The target is a bacterial cysteine hydrolase, or one domain of it: MSAFYATSLEAILRANKIDRLLIAGVSSSWAVHSAVRDAHDRDYEVVVVEDACAAASEEEHLAAMRLMAHITHVTTSHAVGEL

The starting design is an 85-residue minibinder: MKEISEKEFDKIVKKYKKKGKVSRRVFKNLKRVYEALGLPPVFYDKKTGIFLDIQEKGGKKIAFIFVNPAFSKKNYELNKKFFSQ

Folding the sequences together gives this model.
Amino acid sequence: MSAFYATSLEAILRANKIDRLLIAGVSSSWAVHSAVRDAHDRDYEVVVVEDACAAASEEEHLAAMRLMAHITHVTTSHAVGEL
Amino acid sequence: MKEISEKEFDKIVKKYKKKGKVSRRVFKNLKRVYEALGLPPVFYDKKTGIFLDIQEKGGKKIAFIFVNPAFSKKNYELNKKFFSQ
């Protein structure tokens, strides 16, 4: 399920005129990936914080990051302050 | 969504870490993100388990979203096989 579906999230983001949207969470391949695609479809500048994400396995996590890297910037928690 | 204090945010995440619904690695790195971006305000949606933090950095408005089905009963049931504990 996407963070954007049936929530007040988008209304809050628009009211605050958000430019860049950092996303992390669990699971990398499901909830995180859904939110990333929905944010991208809404034209947000999307950044995924990959080491604050996890999936059922490292292999699944890395595969999800490879797919998301096509439509978003992937960074780490150590690099977040440089954004 | 409901605005929560830094103390309430820590309490919720620590509660879910204790229940094994947030791994130690993810918890540590999540804390590092918040330290780098600054806390608060943090908004929380109990029904979906979404945290939202909004900051201004370098003249740019940034939001950080943390999604975890373990913070949402509905999402937990759909995704429970992905929790490391």
């Amino acid at each position: 399920m996407s963070a954007f579906y049936a929530t007040s999230l988008e209304a809050i983001l628009r009211a605050n005129k958000i430019d860049r949207l950092l996303i992390a969470g669990v699971s990398s391949s499901w909830a995180v990936h859904s939110a990333v695609r929905d944010a991208h479809d809404r034209d947000y500048e999307v950044v995924v914080v990959e080491d604050a994400c996890a999936a059922a396995s490292e292999e699944e996590h890395l595969a999800a990051m490879r797919l998301m890297a096509h439509i978003t910037h992937v960074t780490t928690s150590h690099a977040v302050g440089e954004l | 969504m409901k605005e929560i204090s830094e103390k309430e945010f820590d309490k919720i995440v620590k509660k879910y870490k204790k229940k094994g619904k947030v791994s130690r690695r993810v918890f540590k790195n999540l804390k590092r993100v918040y330290e780098a971006l600054g806390l608060p305000p943090v908004f929380y949606d109990k029904k979906t388990g979404i945290f939202l933090d909004i900051q201004e950095k370098g003249g740019k408005k940034i939001a950080f979203i943390f999604v975890n089905p373990a913070f949402s009963k509905k999402n937990y049931e759909l995704n429970k096989k992905f929790f490391s504990q």

The site centers on the target strand from R20 to G25, which pairs through backbone hydrogen bonds with the binder's third strand. On one flank, the binder's second strand lies against target L9, I12, N16 and I18. On the other, its second helix meets the target loop around D51 and the helix bearing S77, H78 and V80.

All structures and outcomes here come from computer prediction, with nothing measured in an experiment. Each mutant is compared with the template, the best design so far.

## Mutant 1: R32L, N75K

In the binder's second helix, R32 hydrogen-bonds to and rests against target S77 and H78. N75, in the third helix, grazes target M1. Predicted binding is about unchanged, and the template stays.

L32 keeps the packing without the hydrogen bonds, and K75 makes no steady contact. Binder N29 gains a hydrogen bond to target S77, which may compensate.

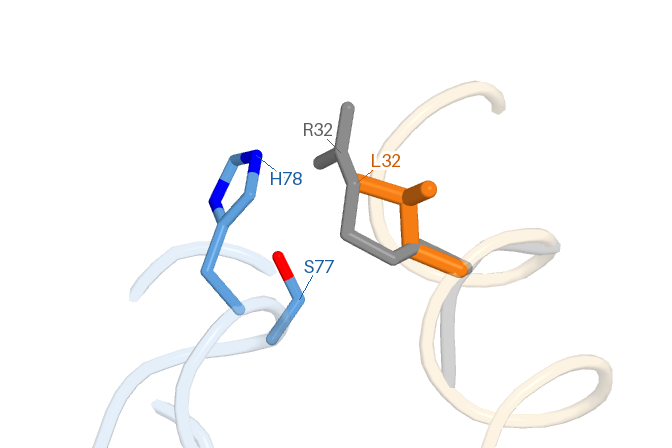
R32L beside target S77 and H78, with the old side chain gray, the new one orange and target residues blue. Only one of the repeated predictions is pictured each time, with dashes for its possible hydrogen bonds; the discussion ignores those that don't recur across predictions.

## Mutant 2: R25E, N75H

Binder R25, in the second helix, hydrogen-bonds to the backbone of target D51 and C53, while N75 brushes target M1. This mutant is predicted to bind about as well as the template and is not kept.

H75 packs against target M1. E25 loses steady contact, as a carboxylate cannot donate hydrogen bonds to backbone carbonyls. Either the arginine's bonds matter little or the histidine offsets their loss.

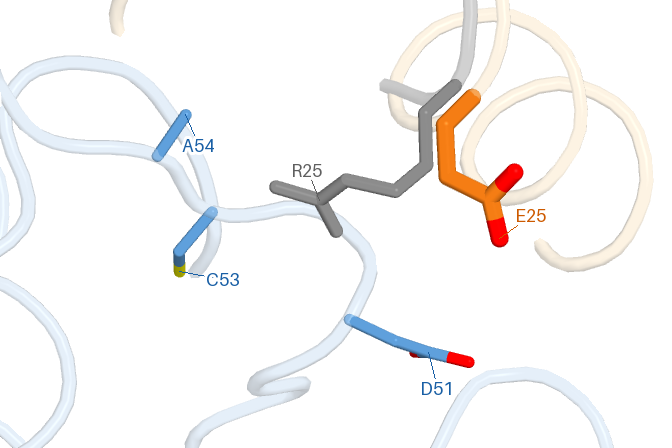
R25E near target D51, C53 and A54.

## Mutant 3: L37A, K61Y

L37, in the binder's second helix, packs on target L22. K61, in the pairing strand, lies against target I18 and hydrogen-bonds with N16, D19 and R20. The mutant is predicted to bind far worse and is dropped.

No reliable pose emerges, so new contacts cannot be read. Alanine may leave a hydrophobic gap, or tyrosine may disturb the end of the pairing.

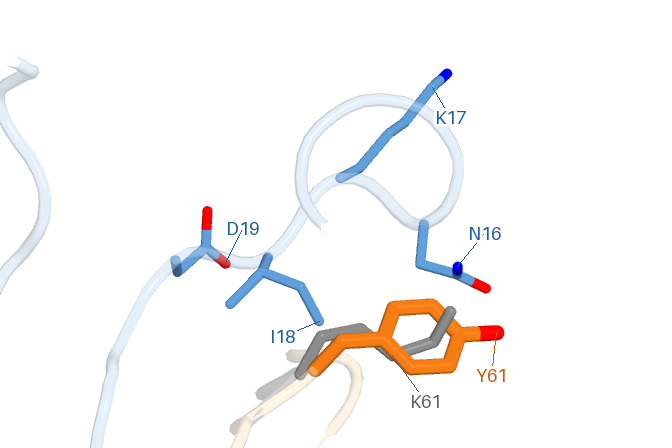
K61Y with target N16, K17, I18 and D19.

## Mutant 4: V26I, L52H

Binder V26, in the second helix, touches target A52, and L52, in the second strand, covers target L9 and I12. The prediction is worse binding, so the template stands.

I26 reaches further, adding target C53 and A54, but H52 retains only L9. A polar ring on this hydrophobic patch is the likelier cost, though the swaps are not tested apart.

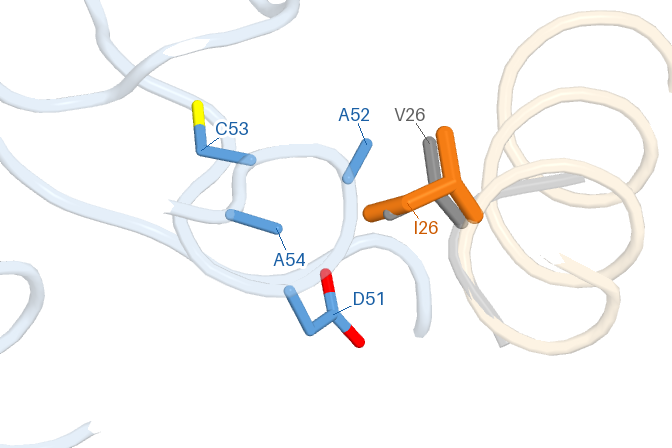
V26I against target D51, A52, C53 and A54.

## Mutant 5: L37V, I54V

Binder L37 rests on target L22, and I54, in the second strand, on target N16 and I18. Shortening both makes no real difference to predicted binding, and neither swap is retained.

V37 hardly reaches target L22, and V54 keeps N16 but loses I18. Binder F43 picks up target I12. Both positions seem to tolerate a somewhat smaller hydrophobic residue.

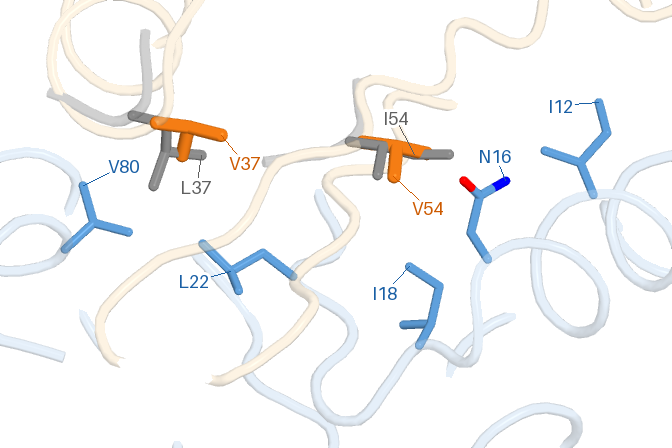
I54V and L37V among target I12, N16, I18, L22 and V80.

## Mutant 6: I62Y, A63P

Both swaps fall in the binder's pairing strand. I62 skims target I18, R20 and L22, while A63 packs on I18 and makes backbone hydrogen bonds with R20 and L22. This pair is predicted to bind worse and is set aside.

Y62 packs on target L22 and L83, and P63 on I18 and L21, but the backbone bond to R20 is gone. Proline has no amide hydrogen to donate, so the broken pairing probably outweighs the added packing.

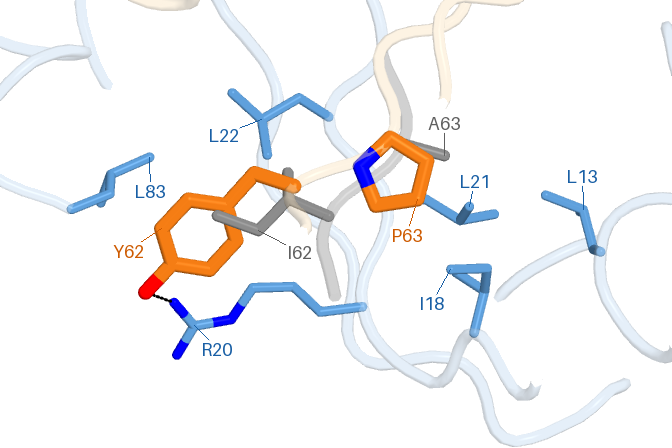
A63P and I62Y beside target I18, R20, L21, L22 and L83.

## Mutant 7: V33Q, L37E

In the binder's second helix, V33 sits on target S77 and V80, and L37 on target L22. Much worse binding is predicted, and the template remains.

Neither new side chain holds a steady contact. The pose shifts, and binder R25 and V26 lose the target loop at D51 to C53. An amide and a charge likely suit this largely nonpolar surface poorly.

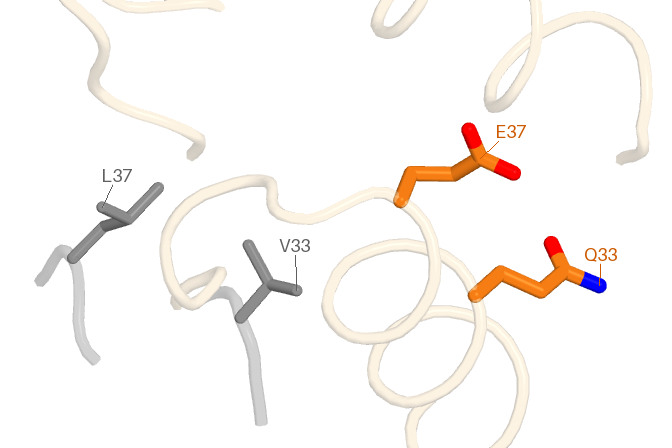
V33Q and L37E, with the old binder laid onto the new pose and no target residue close enough to draw.

## Mutant 8: F64Y, F82Y

Binder F64, in the pairing strand, lies over target L22 and A24. F82, in the third helix, touches target S27, W30 and A56. With both hydroxyls added, the design is predicted to bind worse and goes no further.

Y64 keeps the same partners, while Y82 has no steady ones. The cost could come from that loss or from placing a hydroxyl in the nonpolar surroundings of position 64.

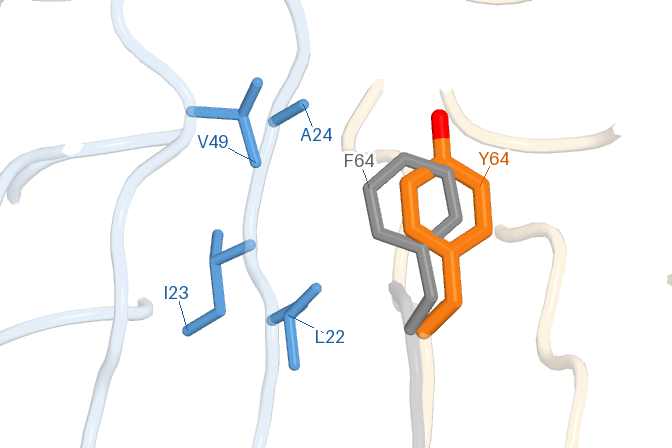
F64Y over target L22, I23, A24 and V49.

## Mutant 9: V22I, K74V

Neither binder V22, in a loop, nor K74, in the third helix, has a steady target contact. The mutant is predicted to bind better and becomes the template.

The new residues make no steady contact either, and binder F82 loses target W30. The contacts do not explain the gain, which might arise within the binder's own fold.

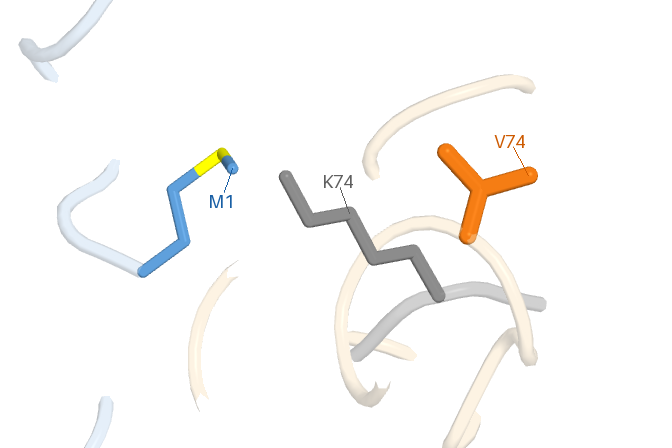
K74V with target M1.

## Mutant 10: V33M, F64L

Binder V33 contacts target S77 and V80, and F64 covers target L22 and A24. Predicted binding is worse, so both swaps are discarded.

M33 trades target S77 for A24 and V49 while keeping V80, and L64 touches only L22. Methionine reaching the spot that the ring vacates is apparently no substitute, though either swap could be responsible.

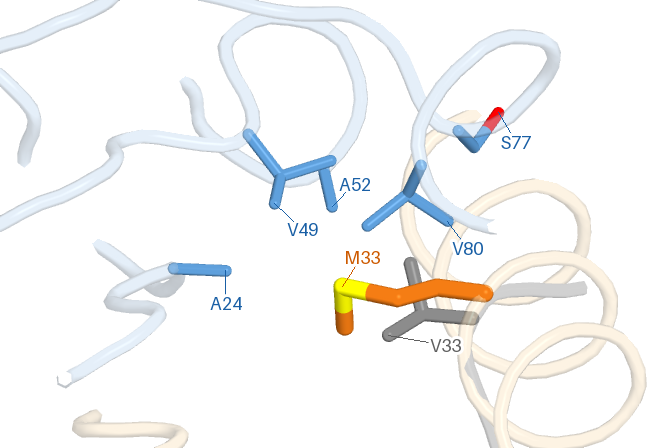
V33M among target A24, V49, A52, S77 and V80.

## Mutant 11: N68A, F83Y

Binder N68, just past the pairing strand, lightly touches target V26. F83, in the third helix, has no steady contact in this template. Here the design is predicted to bind better, and both swaps are carried forward.

A68 still only grazes target V26, Y83 brushes W30, and binder I22 now packs on target V26. Closer packing around that valine may help, but neither swap can be credited alone.

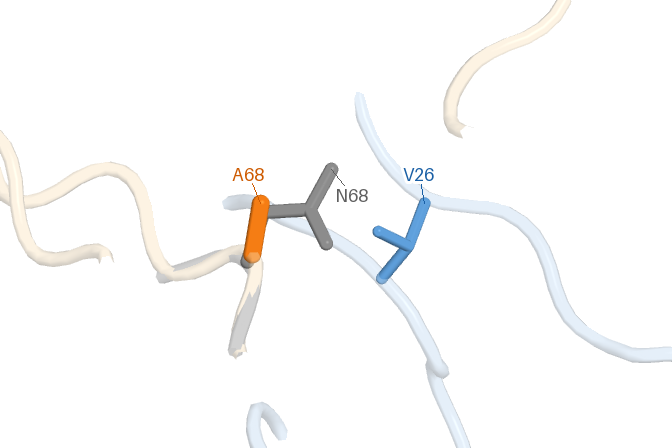
N68A next to target V26.

## Mutant 12: M1L, F64Y

The binder's N-terminal M1 packs on target L9 and I12, and F64 on target L22 and A24. The result is predicted to bind far worse, leaving the template in place.

Both new residues keep those partners, and L1 adds a backbone hydrogen bond to target S8, so the contacts offer no explanation. F64Y is shared with mutant 8, which casts suspicion on the hydroxyl.

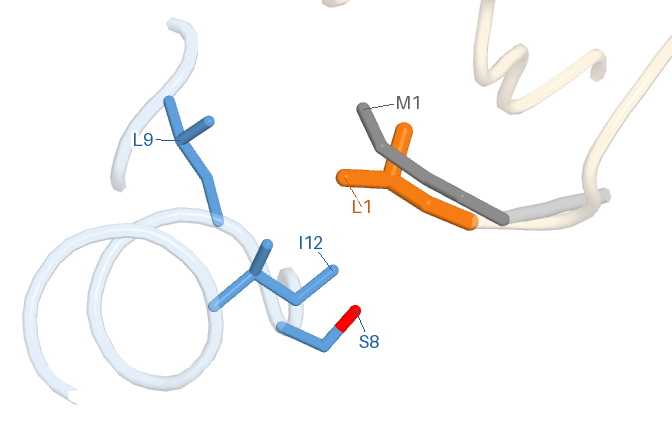
M1L beside target S8, L9 and I12.

## Mutant 13: F64I, I65F

Binder F64 lies on target L22 and A24. Its neighbor I65 packs on target L9 and L21 and pairs with the backbone of L22 and A24. Predicted binding falls steeply, and the mutant is dropped.

I64 loses target A24. F65 preserves the pairing and L21, but exchanges L9 for I23 and A35. The fit may need the ring at 64 and the smaller side chain at 65.

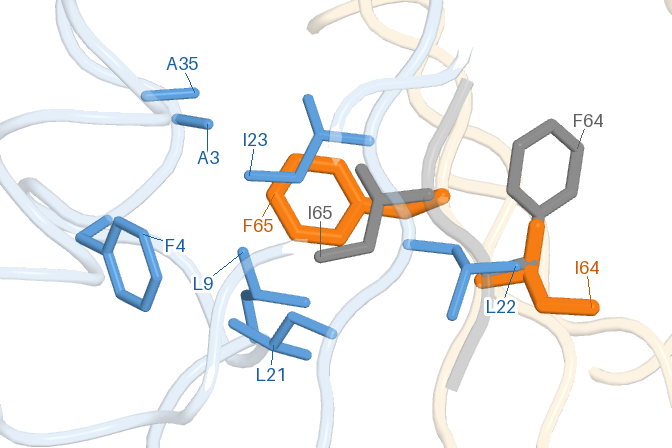
I65F and F64I with target L9, L21, L22, I23 and A35.

## Mutant 14: M1F, V67E

Binder M1 rests on target L9 and I12. V67 ends the pairing strand, bonding to the backbone of target A24 and V26 and packing on A31 and V32. The prediction is essentially level with the template, which stays.

F1 covers the same patch. E67 keeps the pairing and target A31, loses V32, and gains packing and a hydrogen bond at A3. Position 67 seems able to accommodate a charge.

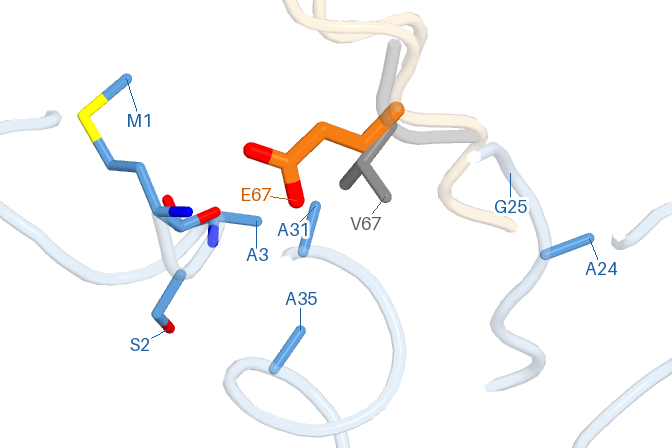
V67E near target A3, A24, G25 and A31.

## Mutant 15: I54L, V67K

Binder I54 touches target N16 and I18, while V67 pairs with the target backbone and packs on A31 and V32. This combination is predicted to bind better and takes over as the template.

L54 packs on target I18 alone, and K67 keeps the pairing and A31. Binder P69 moves from target A31 to V26, and K61 gains target K17. No new salt bridge appears, so the benefit may lie in a subtle repacking.

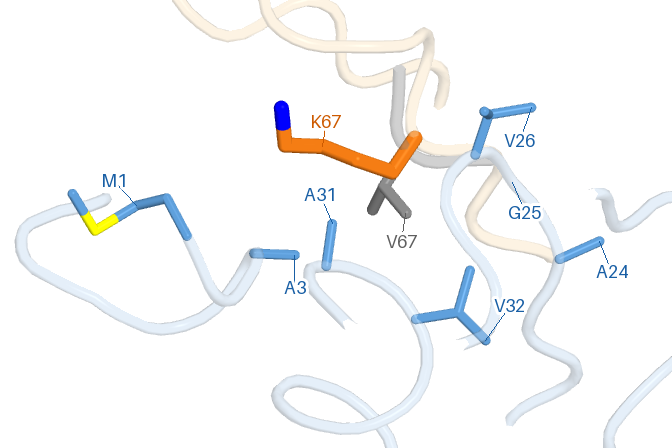
V67K near target A24, V26, A31 and V32.

## Mutant 16: L39E, K67V

Binder L39, in a loop, has no steady target contact. K67 pairs with target A24 and V26 and touches A31. The mutant is predicted to bind worse, so the template keeps its leucine and lysine.

V67 regains target V32, binder P69 returns to target A31, and E39 stays clear of the target. Together with mutant 15, this suggests lysine is preferable to valine at 67, although E39 could also harm the binder's fold.

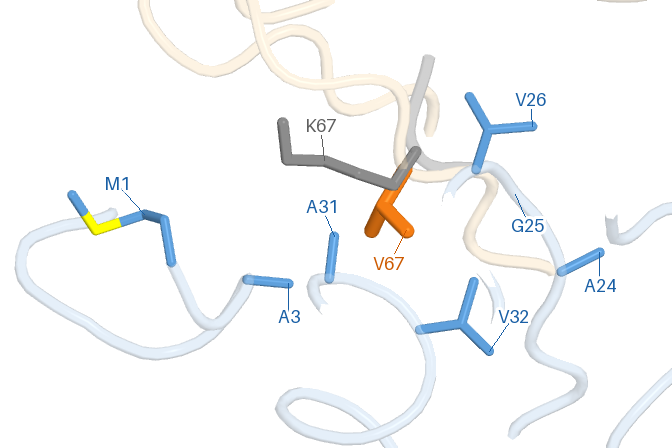
K67V near target A24, V26, A31 and V32.

## Mutant 17: R24K, V33I

In the binder's second helix, R24 makes no steady contact, and V33 packs on target S77 and V80. Predicted binding hardly moves, and the template is retained.

K24 likewise has no lasting partner. I33 keeps both contacts and adds target V49, so there appears to be room for another methyl group, with no evident reward.

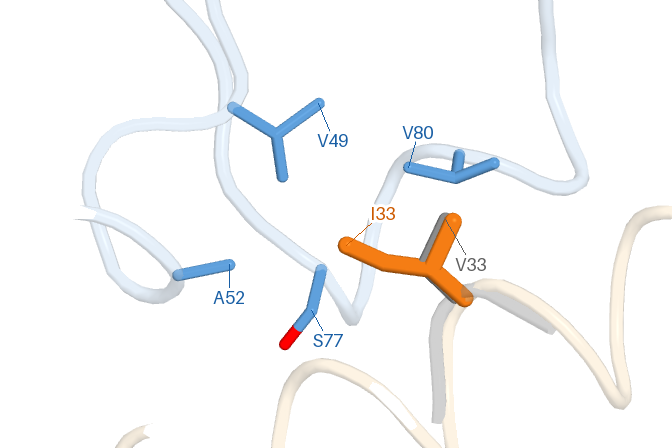
V33I among target V49, A52, S77 and V80.

## What the target wants

The best design is mutant 15, which carries V22I, I54L, V67K, N68A, K74V and F83Y and is predicted, with a confident interface, to bind far better than the start: MKEISEKEFDKIVKKYKKKGKISRRVFKNLKRVYEALGLPPVFYDKKTGIFLDLQEKGGKKIAFIFKAPAFSKVNYELNKKFYSQ

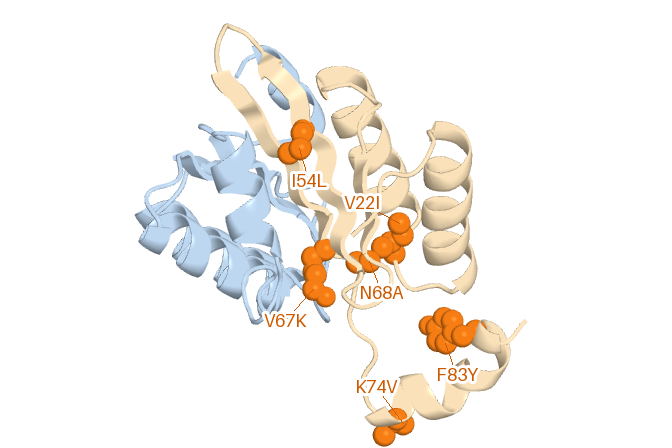
The whole final complex, with the target pale blue, the binder pale orange and side chains that differ from the start as orange spheres.

The predictions favor an unbroken strand pairing between binder residues 61 to 67 and target D19 to V26, flanked by hydrophobic packing. They favor phenylalanine at binder 64, over target L22 and A24, since every mutant that replaces it fares worse. The best design also retains I65 against target L9 and L21, and L52 against L9 and I12. Binder 33 suits valine or isoleucine against target V80, while 37 and 54 suit aliphatic side chains near target L22 and I18, respectively.

The edges look more permissive. The hydrogen bonds of binder R25 and R32 appear dispensable, and position 67 accepts either charge, with lysine in the best design.

The predictions argue against proline within the pairing strand and against polar side chains at binder 33, 37, 52 and 64. Because every swap comes with a partner, these preferences remain inferences.